# Reading mutations in a minibinder against ComFB

Target, competence protein ComFB (possibly one domain of it): MEVILVNKMEEVVKQMAEKMLPESGVCSCPRCLLDVLALALNSLPPKYVVTNIGNAVTNVDLDSSQWKANVTMAICNAINVVKSRPRHS

Starting binder, 63 residues: SAMEEIGREILEEFAANGDRTVERARREGRSPAEVERLRRRGEEFVRRHARLFSEIYRDVRAN

Modelled complex:
Amino acid sequence: MEVILVNKMEEVVKQMAEKMLPESGVCSCPRCLLDVLALALNSLPPKYVVTNIGNAVTNVDLDSSQWKANVTMAICNAINVVKSRPRHS
Amino acid sequence: SAMEEIGREILEEFAANGDRTVERARREGRSPAEVERLRRRGEEFVRRHARLFSEIYRDVRAN
Repeated sequence: MEVILVNKMEEVVKQMAEKMLPESGVCSCPRCLLDVLALALNSLPPKYVVTNIGNAVTNVDLDSSQWKANVTMAICNAINVVKSRPRHS
Repeated sequence: SAMEEIGREILEEFAANGDRTVERARREGRSPAEVERLRRRGEEFVRRHARLFSEIYRDVRAN
């Protein structure tokens, strides 16, 4: 059984962004989507864990309302940046 | 909108956490003045975040 290093913050940001991006007005192309995720993740503290390959990384602590608030604000700020300077081709 | 719904849910959770803190303080026998100060602090926390969410969402929509 192999182990991997993952950043749980990636899962949290991806899940929240999936809910937020459709109504945001940001371009849905792959470049703009990844730009939003990268900007949001770079503004947030990472949450690295070691887990087994095949295990679901499902129990990010979303019970913490402060974590949800911080992620929401990071995604909104990232959306604003990408909307003002899109890099799609 | 999903963004407004997410913000609302977060604020409701903050309010619920504040209520639990106040209830715990009452059960522990804290003075009424201390309990009221905790309650007001919790309300201020919720209002501050509501303002932040409103401002950020407004910026997203305007951009």

The binder lays two helices across a helical face of ComFB. Helix 1 meets target Met16, Lys19, Met20 and Glu23, along with Ser65, Gln66, Lys68 and Ala69. Helix 2 covers a nonpolar strip formed by target Ala69, Met73 and Cys76, and the binder's tail reaches target Asn80 and Lys83.

All structures and mutation effects here come from a model's assessment of the interface, not from measurement. Each variant mutates the running best, initially the starting binder, and is compared with it.

## p.Ile6Trp

What does tryptophan do at position 6 in helix 1?

Prediction: p.Ile6Trp is expected to give a weaker binder. Ile6 rests against target Met16 and Lys19, whose long side chains offer nonpolar surface. The variant cannot be placed reliably, perhaps because the broad indole ring fits poorly there.

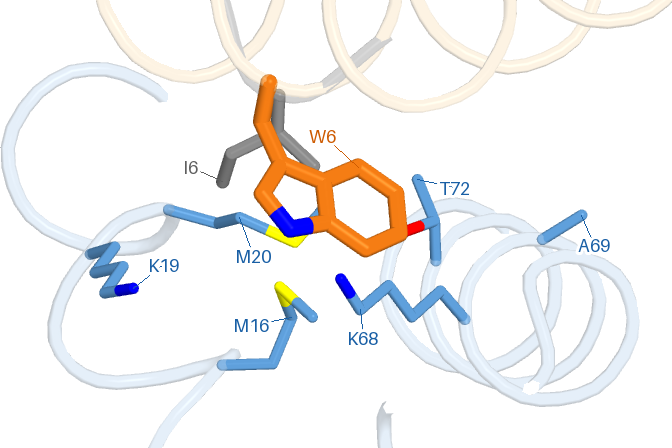
p.Ile6Trp overlaid on the earlier pose, with the old side chain gray, the new one orange and target residues, including Met16 and Lys19, blue. The close-ups each come from a single predicted structure, whose polar contacts are dashed; only those that persist from model to model count as bonds in the text.

## p.Asn63Tyr

How does the binder fare with an aromatic last residue?

Prediction: The calculation disfavors p.Asn63Tyr. Asn63 hydrogen-bonds to the backbone of target Asn80, and both touches target Lys83 and bonds to it through its own backbone. Tyrosine's placement is uncertain, but losing the small amide may loosen this end.

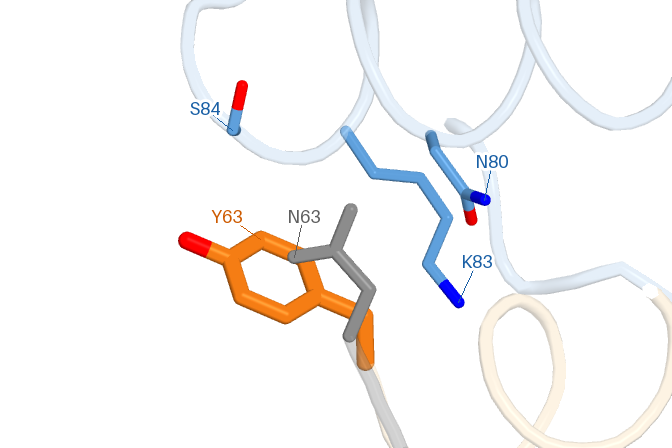
p.Asn63Tyr beside target Asn80, Lys83 and Ser84.

## p.Ile56Phe

What follows from putting a ring at position 56 in helix 2?

Prediction: A weaker binder is expected from p.Ile56Phe. Ile56 lies against target Met73 and Cys76. Phenylalanine is also nonpolar, yet no dependable complex emerges, which suggests too little room for a ring.

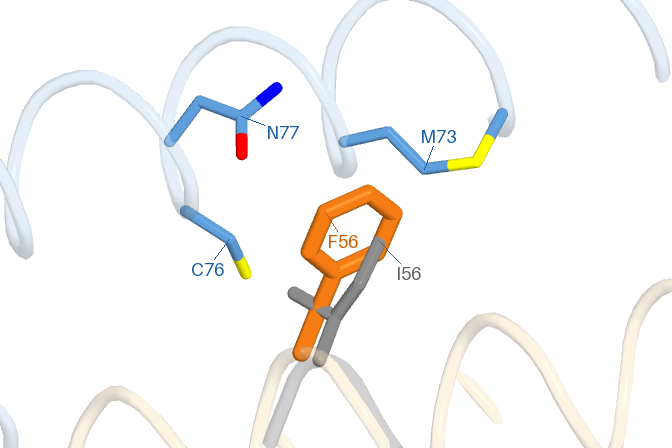
p.Ile56Phe with target Met73, Cys76 and Asn77.

## p.Ala2His and p.Phe14His

What is the effect of two histidines in helix 1?

Prediction: Together, p.Ala2His and p.Phe14His are disfavored by the calculation. The backbone of Ala2 hydrogen-bonds to target Glu23, while Phe14 covers target Ser65, Gln66 and Ala69. A more polar ring might pack less well, but the new contacts are unresolved and either mutation could be responsible.

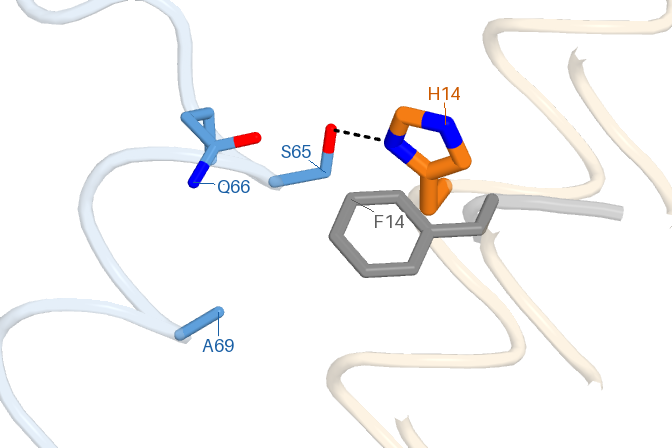
p.Phe14His near target Ser65, Gln66 and Ala69.

## p.Ile6Met

How does flexible methionine compare with isoleucine at position 6?

Prediction: The p.Ile6Met variant is expected to be a weaker binder. It finds no clear position on the target. Since both residues are nonpolar, isoleucine's compact, branched shape may be what suits target Met16 and Lys19.

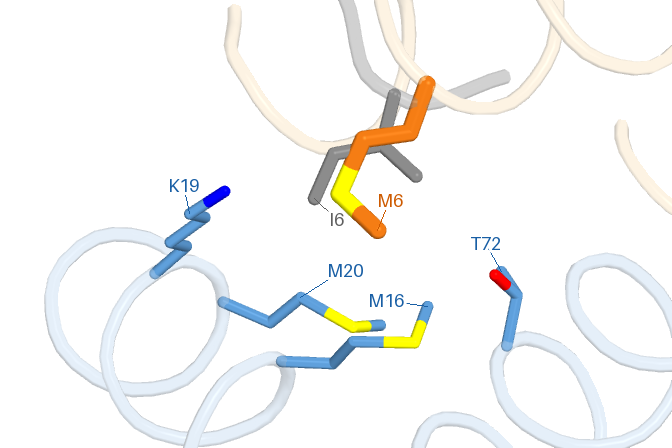
p.Ile6Met among target Met16, Lys19, Met20 and Thr72.

## p.Ser1Glu and p.Asn63Gln

What happens when both ends of the binder change?

Prediction: The calculation disfavors p.Ser1Glu with p.Asn63Gln. Ser1 only grazes target Glu23, which a glutamate might repel. Glutamine lengthens residue 63 by one carbon and could misalign its bond to target Asn80. With no trustworthy pose and two simultaneous changes, both ideas remain conjecture.

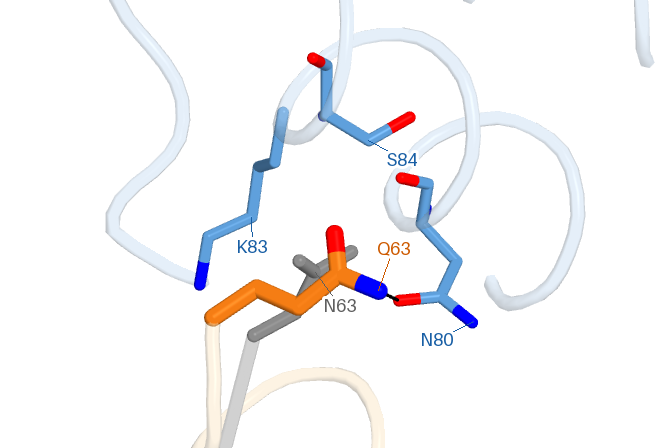
p.Asn63Gln beside target Asn80, Lys83 and Ser84.

## p.Phe14Met

What comes of trading the ring at position 14 for a flexible chain?

Prediction: p.Phe14Met is expected to give a stronger binder and joins the running best. Where phenylalanine touches target Ser65, Gln66 and Ala69, methionine touches only Ser65. Elsewhere, binder Ile10 gains contact with target Ser65, and binder Ile56 with target Asn77. A slimmer nonpolar side chain may let both helices settle more comfortably.

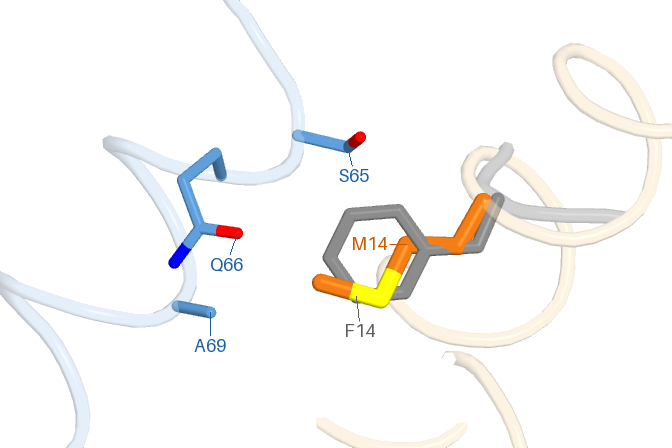
p.Phe14Met near target Ser65, Gln66 and Ala69.

## p.Phe45Gln and p.Tyr57Phe

What if helix 2 gains an amide and loses a hydroxyl?

Prediction: The calculation strongly favors p.Phe45Gln with p.Tyr57Phe, and both are carried forward. Phe45 scarcely reaches target Gln66, whereas Gln45 hydrogen-bonds to it. Tyr57 has no consistent partner, but Phe57 sits against target Thr72 and Cys76. Binder Met3 also gains contact with that cysteine.

Plausibly, the amide matches a polar neighbour, while removing the hydroxyl makes the ring easier to bury. Their separate contributions are unknown.

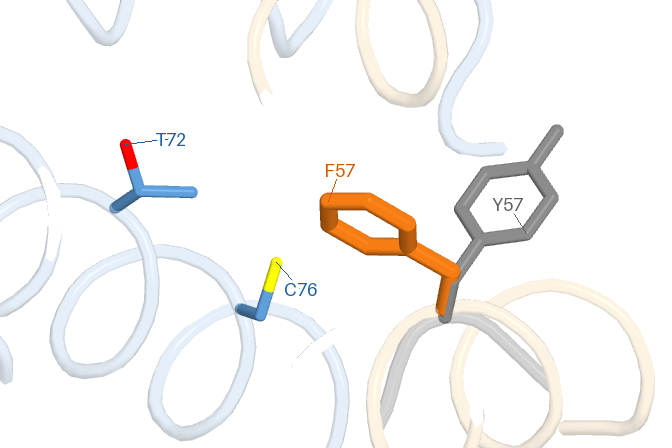
p.Tyr57Phe with target Thr72 and Cys76.

## p.Met14Trp and p.Leu52Lys

How do a ring in helix 1 and a charge in helix 2 affect the design?

Prediction: A much weaker binder is expected from p.Met14Trp with p.Leu52Lys. In the running best, Met14 meets target Ser65 and Leu52 meets target Met73. The variant has no reliable arrangement. Tryptophan may crowd the interface, lysine may bring charge against a nonpolar surface, or both.

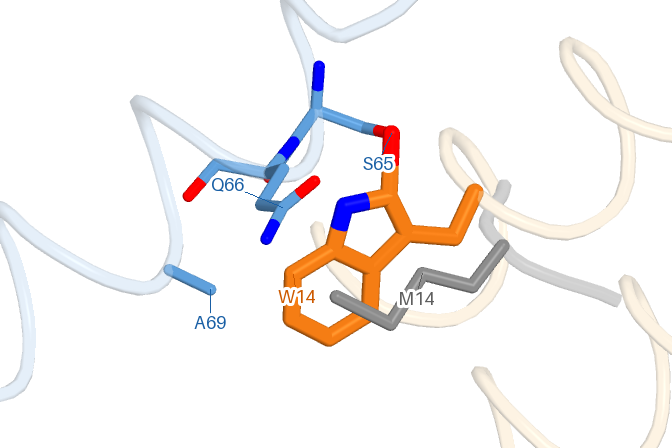
p.Met14Trp near target Ser65, Gln66 and Ala69.

## p.Ile10Met and p.Ile56Leu

What if an isoleucine in each helix takes another nonpolar shape?

Prediction: The pair p.Ile10Met and p.Ile56Leu is strongly disfavored by the calculation. Ile10 nestles among target Ser65, Lys68 and Ala69, and Ile56 against target Met73, Cys76 and Asn77. The replacements cannot be located with confidence. Since polarity hardly changes, shape probably matters at one or both positions.

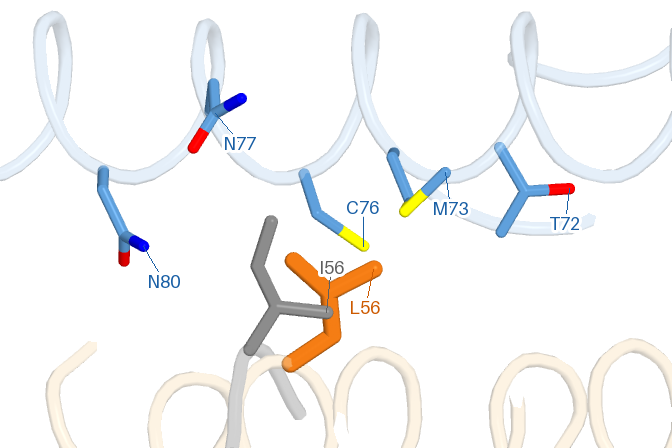
p.Ile56Leu overlaid on the earlier pose, near target Met73, Cys76 and Asn77.

## p.Phe57Met

How does methionine compare with the ring at position 57?

Prediction: p.Phe57Met is expected to make a far weaker binder. Phe57 presses from helix 2 onto target Thr72 and Cys76, and without it the docking becomes uncertain. A thin, mobile chain may not replace the ring's broad, rigid face.

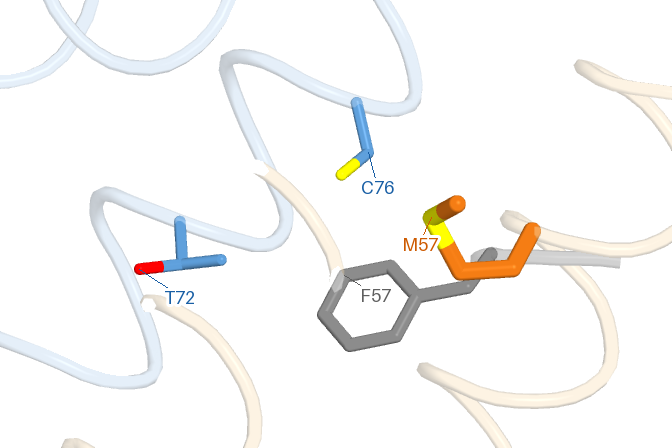
p.Phe57Met with target Thr72 and Cys76.

## p.Phe53Ile

What does a branched side chain do at position 53 in helix 2?

Prediction: The calculation strongly disfavors p.Phe53Ile. Phe53 spans target Ala69 and Met73. No convincing pose results with isoleucine, which may lack the reach and flat shape to cover this patch.

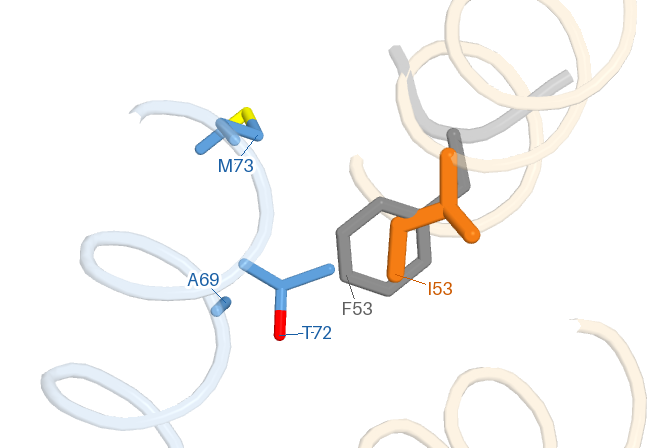
p.Phe53Ile beside target Ala69, Thr72 and Met73.

## p.Val60His

How does histidine fare near the end of helix 2?

Prediction: With p.Val60His, the design is expected to be a much weaker binder. Val60 touches target Cys76, and its backbone hydrogen-bonds to target Asn80 and Lys83. The new geometry is unclear, but a larger, polar ring could push that backbone away from its partners.

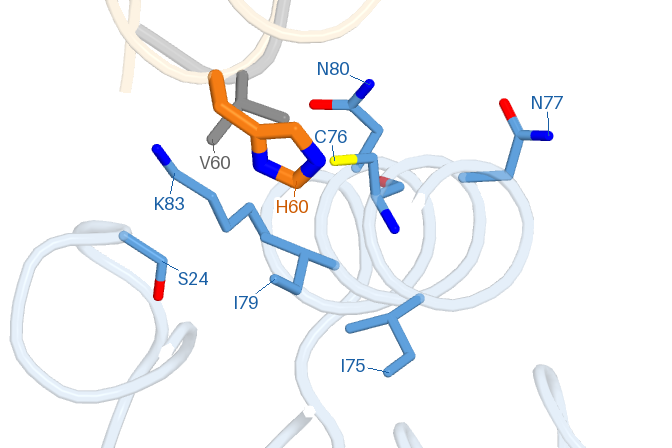
p.Val60His overlaid on the earlier pose, near target Cys76, Ile79, Asn80 and Lys83.

## p.Ile56Ala

What happens when side chain 56 becomes a methyl group?

Prediction: p.Ile56Ala is favored by the calculation and enters the running best. Alanine keeps isoleucine's contacts with target Met73 and Cys76 but gives up Asn77. Binder Val60 now reaches target Ile79, and binder Asn63 gains a hydrogen bond to target Asn80 as the Val60 backbone loses one. Packing also lapses between binder Met3 and target Cys76, and between binder Glu13 and target Ser65.

These mixed changes do not explain the gain by themselves. Alanine may fit a tight spot more easily, consistent with the phenylalanine result, and it generally stabilizes helices.

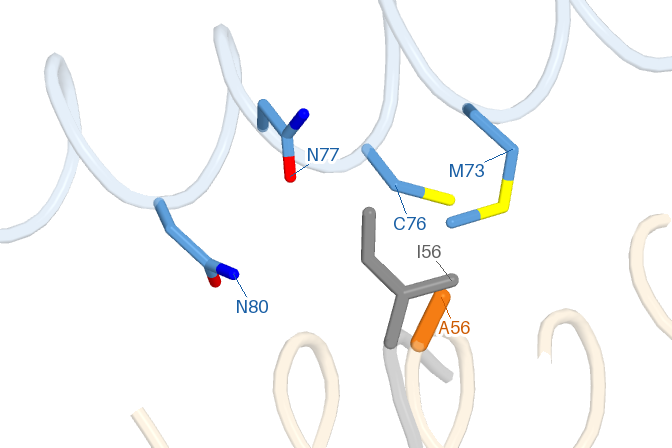
p.Ile56Ala with target Met73, Cys76, Asn77 and Asn80.

## p.Ile6Lys

What does a positive charge do at position 6?

Prediction: A far weaker binder is expected from p.Ile6Lys. Ile6 still lies against target Met16 and Lys19, while the variant has no well-defined pose. Like tryptophan and methionine, lysine lacks isoleucine's compact branching, and target Lys19 may also repel it.

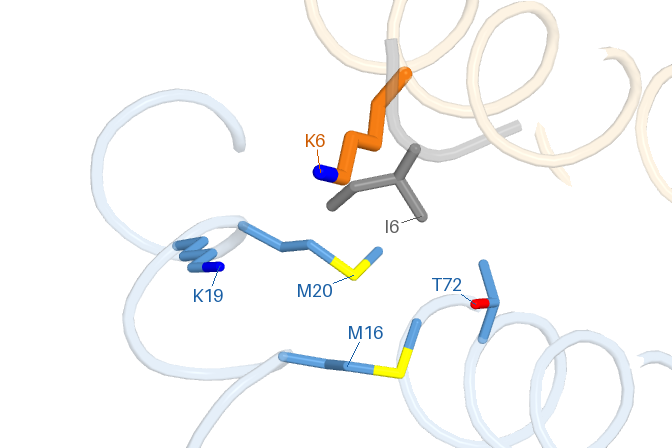
p.Ile6Lys among target Met16, Lys19, Met20 and Thr72.

## p.Phe53Tyr

What follows from adding a hydroxyl to the ring at position 53?

Prediction: p.Phe53Tyr is heavily disfavored by the calculation. Phenylalanine's partners, target Ala69 and Met73, offer little hydrogen bonding through their side chains. Tyrosine's contacts cannot be established, but its hydroxyl may be crowded or buried without a partner.

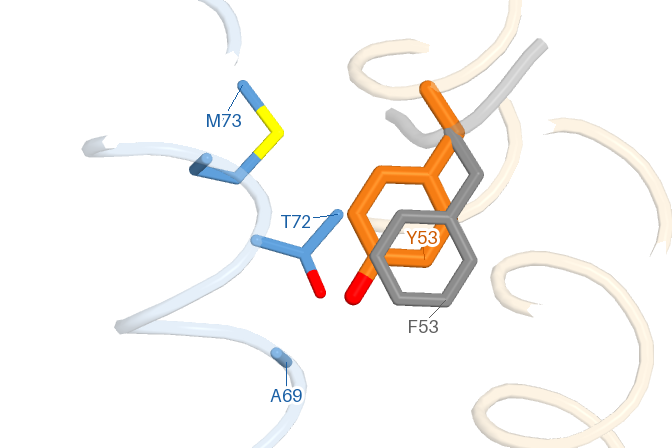
p.Phe53Tyr beside target Ala69, Thr72 and Met73.

## The overall best design

The best design carries p.Phe14Met, p.Phe45Gln, p.Ile56Ala and p.Tyr57Phe, and is expected to be a much stronger binder than the start. Its interface is modelled with confidence.

Final sequence: SAMEEIGREILEEMAANGDRTVERARREGRSPAEVERLRRRGEEQVRRHARLFSEAFRDVRAN

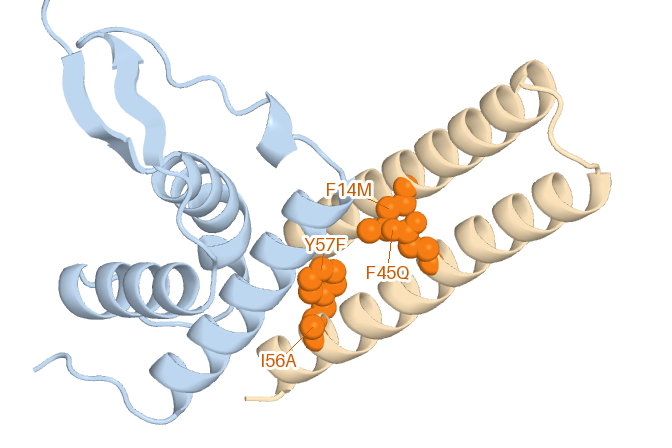
The whole final complex, with the target pale blue, the binder pale orange and side chains that differ from the start as orange spheres.

## What ComFB wants from a binder

The predictions favor a closely fitted nonpolar core. On binder helix 2, that means Phe53 over target Ala69 and Met73, small Ala56 against target Met73 and Cys76, Phe57 on target Thr72 and Cys76, and compact Val60 near target Ile79. On helix 1, they favor branched Ile6 against target Met16 and Lys19, and flexible Met14 by target Ser65. Binder Ile10 and Leu52 add packing, though each is varied only alongside another mutation.

Polar contacts border this core in the final model. Binder Gln45 and His49 hydrogen-bond to target Gln66, and binder Asn17 to target Ser65. Binder Glu13 forms a salt bridge with target Lys68, while binder Asn63 engages target Asn80 and Lys83.

The predictions argue against rings at binder positions 6, 56, 60 and 63, methionine or lysine at 6, a hydroxyl at 53, and loss of the ring at 53 or 57. Throughout, they favor matching the local shape and polarity over simply adding nonpolar bulk.